The target was an RNA-binding protein from Cytophagia.

Target sequence: MKQKRVYKSRKSEPETVGSAISQMLKAFKIEGKFFETDLVNSWERVMGKAIANRTSKLYIRNKKLYVHISSAPLKHQLSMSREKILVLLTKEFGQQVVNEVIIK

Starting nanobody, numbered sequentially along the chain: EVQLVESGGGLVQAGGSLRLSCAASGFLVFGWDMGWYRQAPGKQRVVVASIKTDGSTNYPDSVKGRFTISRDNAKNTVYLQMNSLKPEDTAVYYCAKMGSSPSTPDHWGQGTQVTVSS

This is the structural model for those sequences.
């Protein structure tokens, strides 16, 4: 059932609820981009230089953290540690920001 | 919230063996250089084994060939296997996590006593 979203969606334009949602998604994307920058800067702090130096790509999509690792042995080790990585990230940011870690 | 908890110390006769364990939390051990240090009464704390992230190890001459550092990444634990123990190995043994720049200890455990009787 579609819930009536009257809080802010009626404040500015004669647009639909879809426009208000689009504005929220844009703000979230800006914060998400800012958060991704913080994640990249914090990745070395959380995981150490050795792991950070072997991380070729790091990004968030659909609440999943994608980590591209250039070392096969390290990739295996990180895959065995996915739950610990989630815990470490949650503690680093004070809240859960992703629900899964994908090691590629 | 980094914590290092050493265990496995105790009293052992000269020539004997002990394995020390360092259970780590708040970080992944394979992402950081790790070390074992010891401190005898009235002496400075000194390194007796180190393991780098690439797995390479280093030991001072006083323990080389007798001590082996290793890690179990699944258990997030670092070990020190001590063989052919001598009375001069008597000390409190500490696990250390190294910082990344410079690679020097930035966290310590509380230590575990090793006493080697003659």
């Amino acid at each position: 059932m579609k819930q009536k979203r009257v809080y802010k969606s009626r404040k500015s334009e004669p647009e639909t609820v879809g426009s208000a949602i689009s504005q929220m998604l844009k703000a979230f994307k800006i914060e998400g981009k800012f958060f991704e920058t913080d994640l990249v800067n914090s990745w070395e702090r959380v995981m150490g230089k050795a792991i950070a130096n072997r991380t070729s790509k790091l990004y968030i999509r659909n609440k999943k953290l994608y980590v591209h690792i250039s070392s096969a042995p390290l990739k295996h080790q990180l895959s065995m540690s996915r739950e610990k990585i989630l815990v470490l990230l949650t503690k680093e940011f004070g809240q859960q920001v992703v629900n899964e870690v994908i090691i590629k | 919230e980094v914590q290092l908890v050493e265990s496995g110390g105790g009293l052992v006769q000269a020539g004997g063996s002990l394995r020390l364990s360092c259970a780590a939390s708040g970080f992944l051990v394979f992402g950081w250089d790790m070390g074992w240090y010891r401190q005898a009464p009235g002496k400075q704390r000194v390194v007796v084994a180190s393991i780098k992230t690439d797995g390479s190890t280093n030991y001072p001459d006083s323990v080389k060939g007798r001590f082996t550092i290793s890690r179990d990444n699944a258990k997030n634990t670092v070990y020190l296997q001590m063989n052919s123990l001598k009375p001069e190995d008597t000390a409190v043994y500490y696990c250390a996590k190294m910082g990344s720049s410079p690679s020097t200890p930035d966290h310590w455990g509380q230590g575990t006593q090793v006493t080697v009787s003659s």

All structures and outcomes were computed rather than measured, with each effect judged by comparing predicted interfaces.

## Step 1: Gly31Asn, Thr53Val, Ser100Asp

Each CDR received one change. The binder's Gly31 (CDR1) had grazed target residues Met47 to Ile51, its Thr53 (CDR2) had rested on target Ala50, and its Ser100 (CDR3) had brushed target Lys49. Following these changes, the binder was predicted to bind far more weakly. No reliable complex emerged to show which was responsible, and the starting design remained the parent sequence.

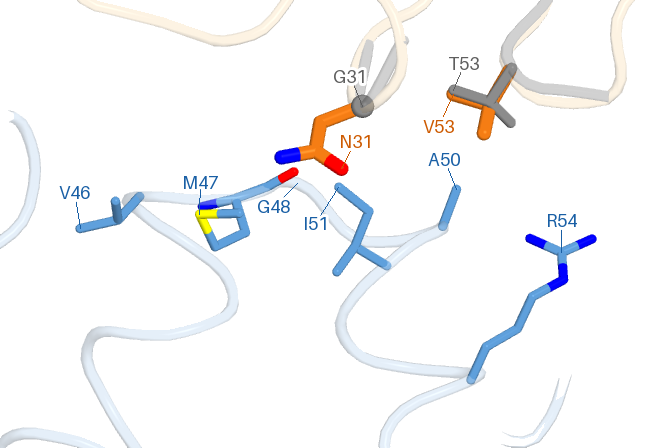
Gly31Asn and Thr53Val overlaid on the earlier pose, with old side chains gray, new ones orange and target residues, including Met47, Ala50 and Ile51, blue. Each close-up shows one of several predicted models, with close polar atoms joined by dashes; the text follows the consensus of the predictions, so the two can differ.

## Step 2: Gly31Ala

The binder's Gly31, loosely touching target Met47 to Ile51, gained a methyl group. The mutant's predicted binding was enhanced, and it became the parent sequence. Ala31 packed against target Met47, while binder Phe30 gained contact with target Ser81. The methyl probably filled empty hydrophobic space.

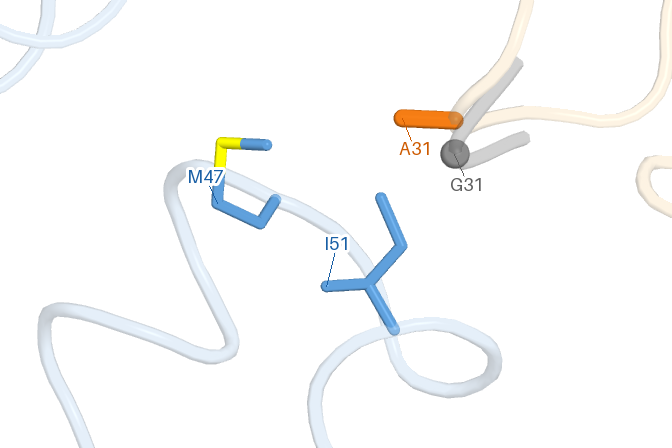
Gly31Ala beside target Met47 and Ile51.

## Step 3: Ala31Thr

The same alanine, lying against target Met47, became threonine. Modelled binding improved, and the change was carried forward. Thr31 packed against target Met47 and Ile51 and hydrogen-bonded to the Met47 backbone, although binder Phe30 lost its own contact with Ile51. Threonine likely suited the site by offering both a methyl for packing and a hydroxyl for the backbone.

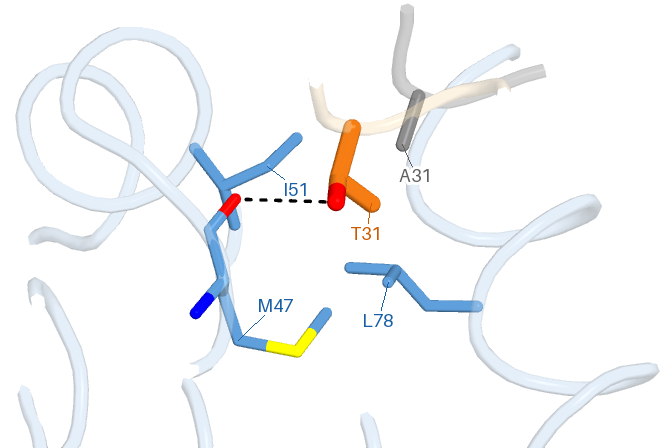
Ala31Thr with target Met47, Ile51 and Leu78.

## Step 4: Leu28Val

Leu28 in CDR1 had nestled against target Met47, Lys84 and Leu88. Computationally, the binder carrying Leu28Val bound much less favorably than the parent sequence, which was retained. Valine only skimmed target Met47, Ser81, Ile85 and Leu88, apparently too short to settle between these helical residues.

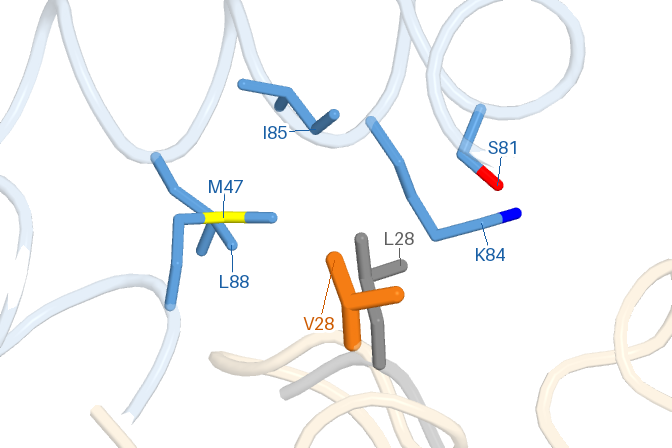
Leu28Val facing target Met47, Lys84, Ile85 and Leu88.

## Step 5: Gly26Asn, Thr31Ile, Pro105His

In CDR1, Gly26 had brushed target Leu88 and Thr31 had bonded to the target's Met47 backbone; Pro105 in CDR3 had no lasting contact. The prediction placed this variant far below the parent sequence, and it was dropped. It could not be positioned reliably. Isoleucine lacks threonine's hydroxyl, a plausible cost, but the changes were not tested separately.

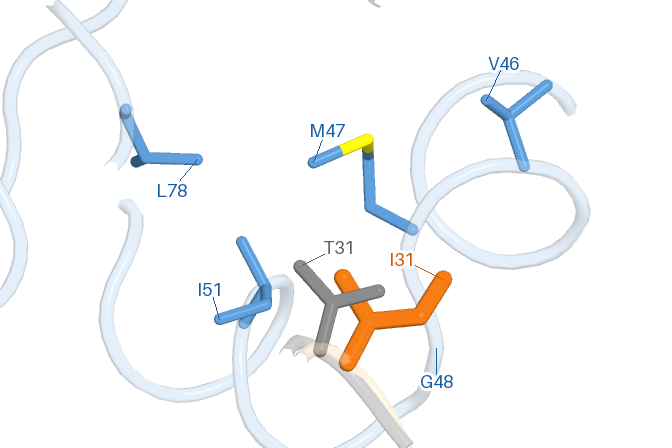
Thr31Ile overlaid on the earlier pose, near target Met47, Ile51 and Leu78.

## Step 6: Phe30Ser

Phe30 in CDR1 had lain along target Gln77, Leu78 and Ser81. With serine there, the binder was expected to bind far more weakly, so phenylalanine stayed. No dependable binding arrangement was found. A small polar side chain presumably could not replace the ring's broad contact with the helix.

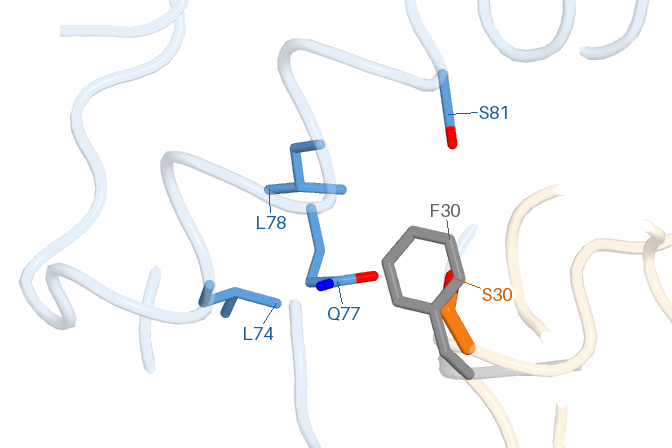
Phe30Ser overlaid on the earlier pose, by target Leu74, Gln77, Leu78 and Ser81.

## Step 7: Thr31Gly, Thr104Ser, Asp106Leu

The binder's Thr31 had engaged target Met47 and Ile51, whereas Thr104 and Asp106 in CDR3 had no stable partners. The mutant's computed binding was greatly diminished, and it was discarded. Gly31 made only faint contacts, and the new CDR3 residues held none. Binder Phe30 regained target Ile51, while binder Ser100 lost its packing against target Lys49. Given steps 2 and 3, removing Thr31 probably contributed to the decline.

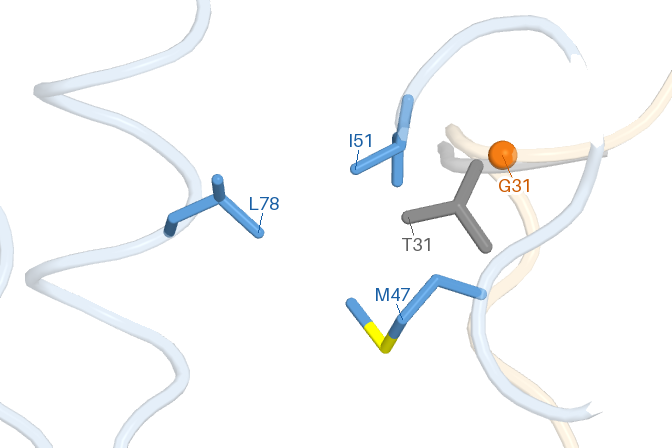
Thr31Gly with target Met47, Ile51 and Leu78.

## Step 8: Leu28Tyr

The binder's Leu28, seated against target Met47, Lys84 and Leu88, became aromatic. Predicted binding deteriorated sharply, and leucine was kept. The variant's placement was uncertain. Taken with the valine result, this suggested a site of closely defined size, for which tyrosine was too bulky.

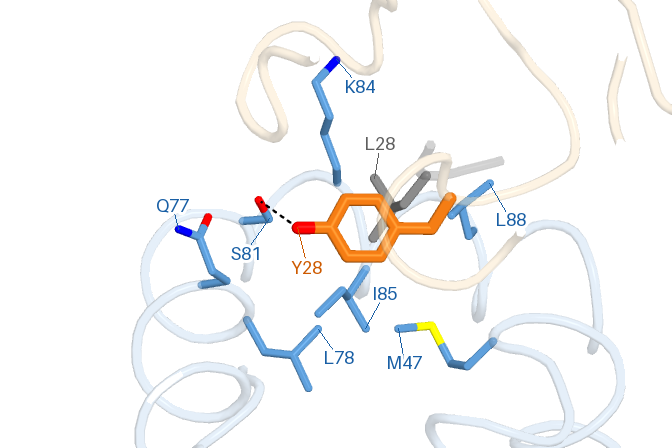
Leu28Tyr near target Met47, Ser81, Lys84 and Leu88.

## Step 9: Trp32Met

Trp32 in CDR1 had covered target Met47 and Gly48. Computationally, Trp32Met compared very unfavorably with the parent sequence and was set aside. The new side chain still met target Gly48 but lost Met47. Glycine leaves the backbone exposed, and a broad, rigid ring probably covered that surface better than a flexible chain.

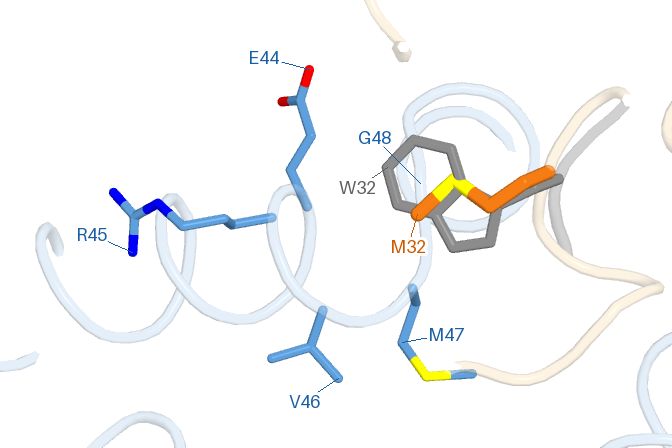
Trp32Met against target residues Glu44 to Gly48.

## Step 10: Asp54Glu, Thr104Tyr, Asp106Tyr

Asp54 in CDR2 and Thr104 and Asp106 in CDR3 had all lacked persistent target contacts. The prediction put the variant below the parent sequence, which stood. Binder Tyr104 reached target Glu44 and Arg45, and binder Glu54 grazed target Arg54, but Tyr106 found no partner. Binder Ser100 lost its packing against target Lys49. The added contacts apparently did not offset the combination's costs.

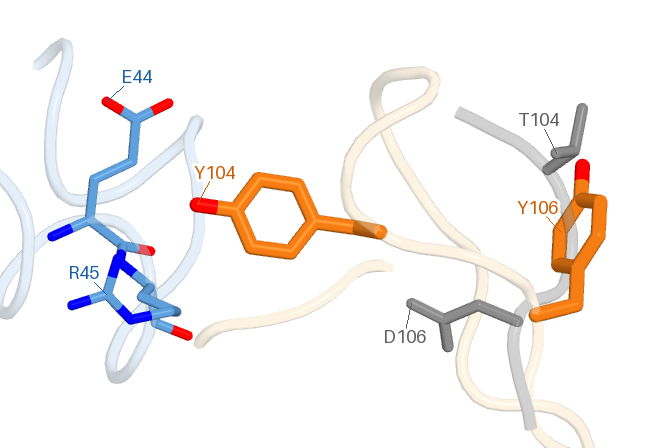
Thr104Tyr and Asp106Tyr with target Glu44 and Arg45, the old binder overlaid on the new pose.

## Step 11: Phe27Val, Thr104Asp, Asp106His

Phe27 in CDR1 had lightly touched target Leu88, while the two CDR3 residues were unengaged. After these changes, the binder was predicted to bind much more weakly, and none was kept. Val27 still brushed target Leu88, and the only reported loss was binder Ser100's packing against target Lys49. The contacts did not readily explain so large a drop.

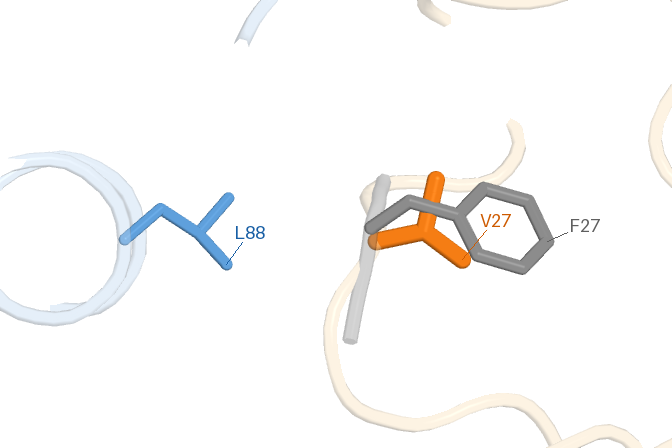
Phe27Val beside target Leu88.

## Step 12: Trp32Phe

The binder's Trp32, over target Met47 and Gly48, gave way to a smaller ring. The mutant's modelled binding was greatly diminished, so tryptophan remained. Phe32 nevertheless packed against target Val46, Met47 and Gly48. Contacts alone did not account for this, though, as with methionine, the indole's breadth or its NH group may have been missed.

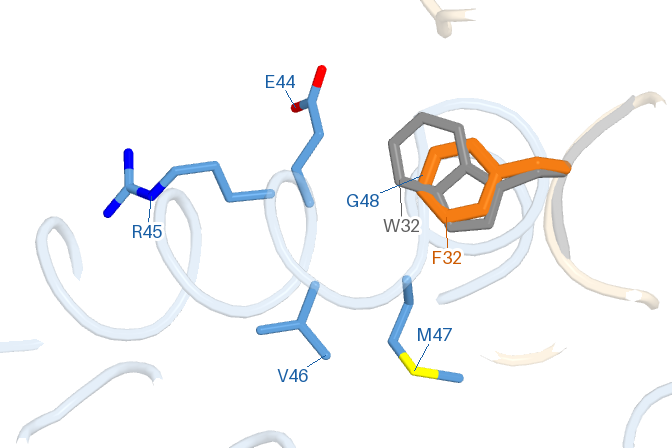
Trp32Phe against target residues Glu44 to Gly48.

## Step 13: Gly26Lys

The binder's Gly26 had made only glancing contact with target Leu88. Computed binding deteriorated markedly after Gly26Lys, and the change was dropped. The lysine lay close to target Lys91, suggesting repulsion between positive charges. Losing glycine's backbone freedom may also have mattered.

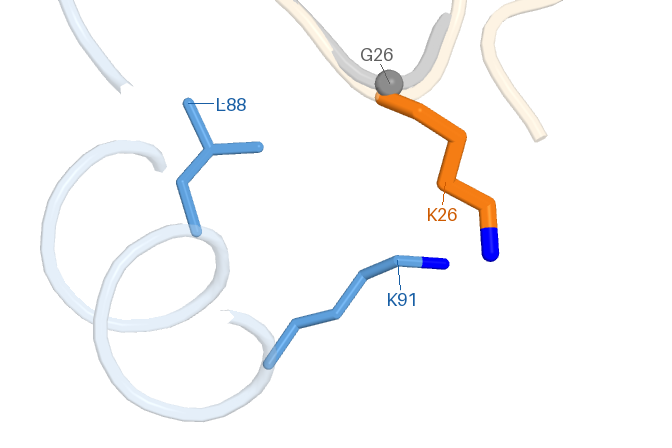
Gly26Lys with target Leu88 and Lys91.

## Step 14: Asp106Glu

The binder's Asp106, without a regular target partner, was lengthened by one carbon. Computationally, the variant bound comparably to the parent sequence, which stayed unchanged. Glu106 was equally unengaged, so this charge-conserving change probably left the interface undisturbed.

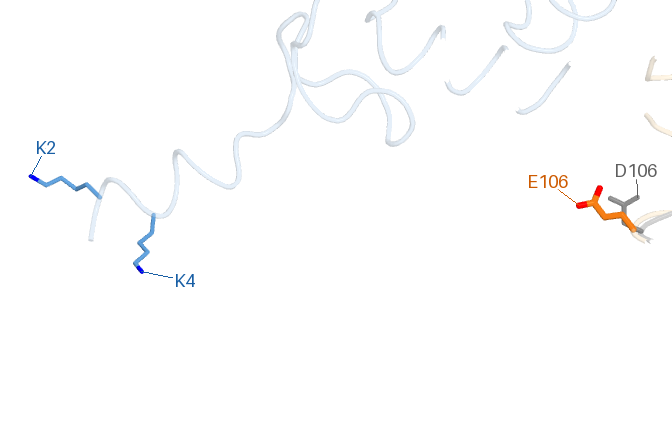
Asp106Glu shown with target Lys2 and Lys4.

## Step 15: Asp33Glu, Thr53Tyr, Asp106Pro

The binder's Thr53 had rested on target Ala50; Asp33 in CDR1 and Asp106 in CDR3 had no lasting contacts. The prediction placed this variant above the parent sequence, and all three changes were carried forward. Tyr53 kept target Ala50 and added packing and a hydrogen bond to target Arg54. Binder Trp32 gained a hydrogen bond to the target's Val46 backbone, while binder Glu33 and Pro106 remained unengaged. Tyrosine's reach and hydroxyl offered a plausible explanation, but indirect help from the other changes could not be excluded.

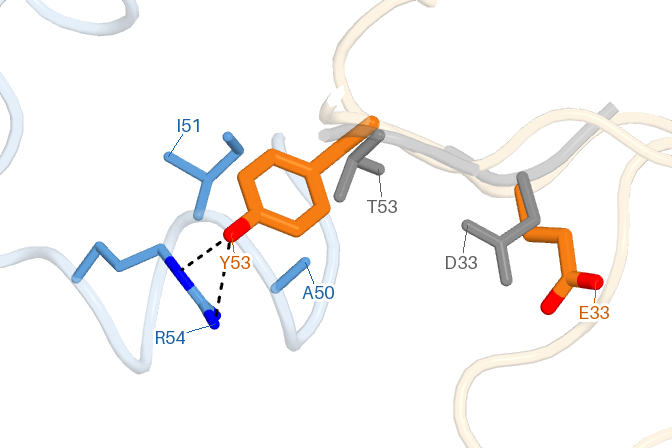
Thr53Tyr and Asp33Glu with target Ala50, Ile51 and Arg54.

## Step 16: Gly26Tyr, Leu28Ile, Trp32Arg

Within CDR1, Gly26 had grazed target Leu88, Leu28 had contacted target Met47, Lys84 and Leu88, and Trp32 had engaged target Val46 to Gly48. Following these changes, predicted binding was far weaker, and the parent sequence was retained. Tyr26 lay against target Lys91, and Ile28 kept leucine's partners while adding target Ile85. Arg32 hydrogen-bonded to the backbone of target Arg45 and Val46 but lost Met47, and binder Phe30 lost target Ser81. Steps 9 and 12 made tryptophan's removal a likely contributor, although it was not isolated here.

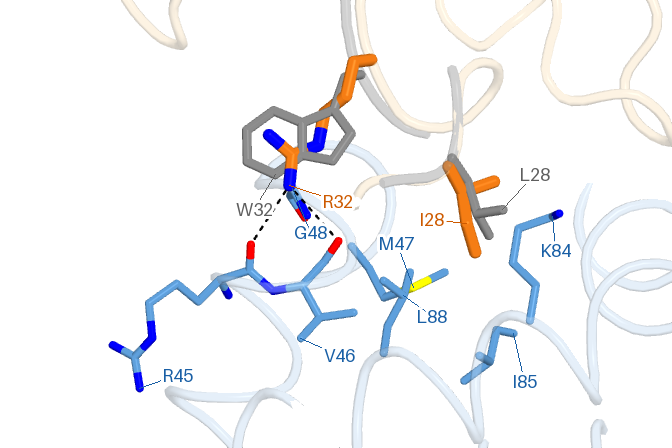
Leu28Ile and Trp32Arg with target Arg45 to Gly48, Lys84, Ile85 and Leu88.

## The resulting design

The best design came from step 15. It carried Gly31Thr, Asp33Glu, Thr53Tyr and Asp106Pro, had a confidently modelled interface, and was predicted to bind far better than the start.

Final sequence: EVQLVESGGGLVQAGGSLRLSCAASGFLVFTWEMGWYRQAPGKQRVVVASIKYDGSTNYPDSVKGRFTISRDNAKNTVYLQMNSLKPEDTAVYYCAKMGSSPSTPPHWGQGTQVTVSS

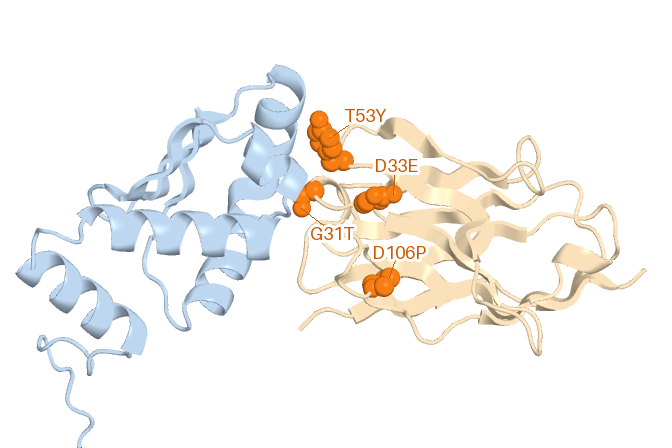
The final complex, with the target pale blue, the binder pale orange and side chains differing from the start as orange spheres.

The predictions favored a binder whose CDR1 fitted closely around target Met47. That meant leucine at position 28 against target Met47, Lys84 and Leu88, and phenylalanine at 30 along target Gln77, Leu78 and Ser81. Threonine at 31 and tryptophan at 32 each combined packing with a hydrogen bond to the target backbone. Tyrosine at 53, tested only alongside other changes, extended the interface to target Arg54. The binder's framework Ala74 added a backbone hydrogen bond to target Lys84, and its Ser100 packed against target Lys49.

The predictions disfavored a shorter or much bulkier side chain at binder position 28, loss of the ring at 30, removal of threonine at 31 or tryptophan at 32, and a positive charge at 26 near target Lys91. Overall, they favored well-fitted side chains in CDR1 over simply adding contacts.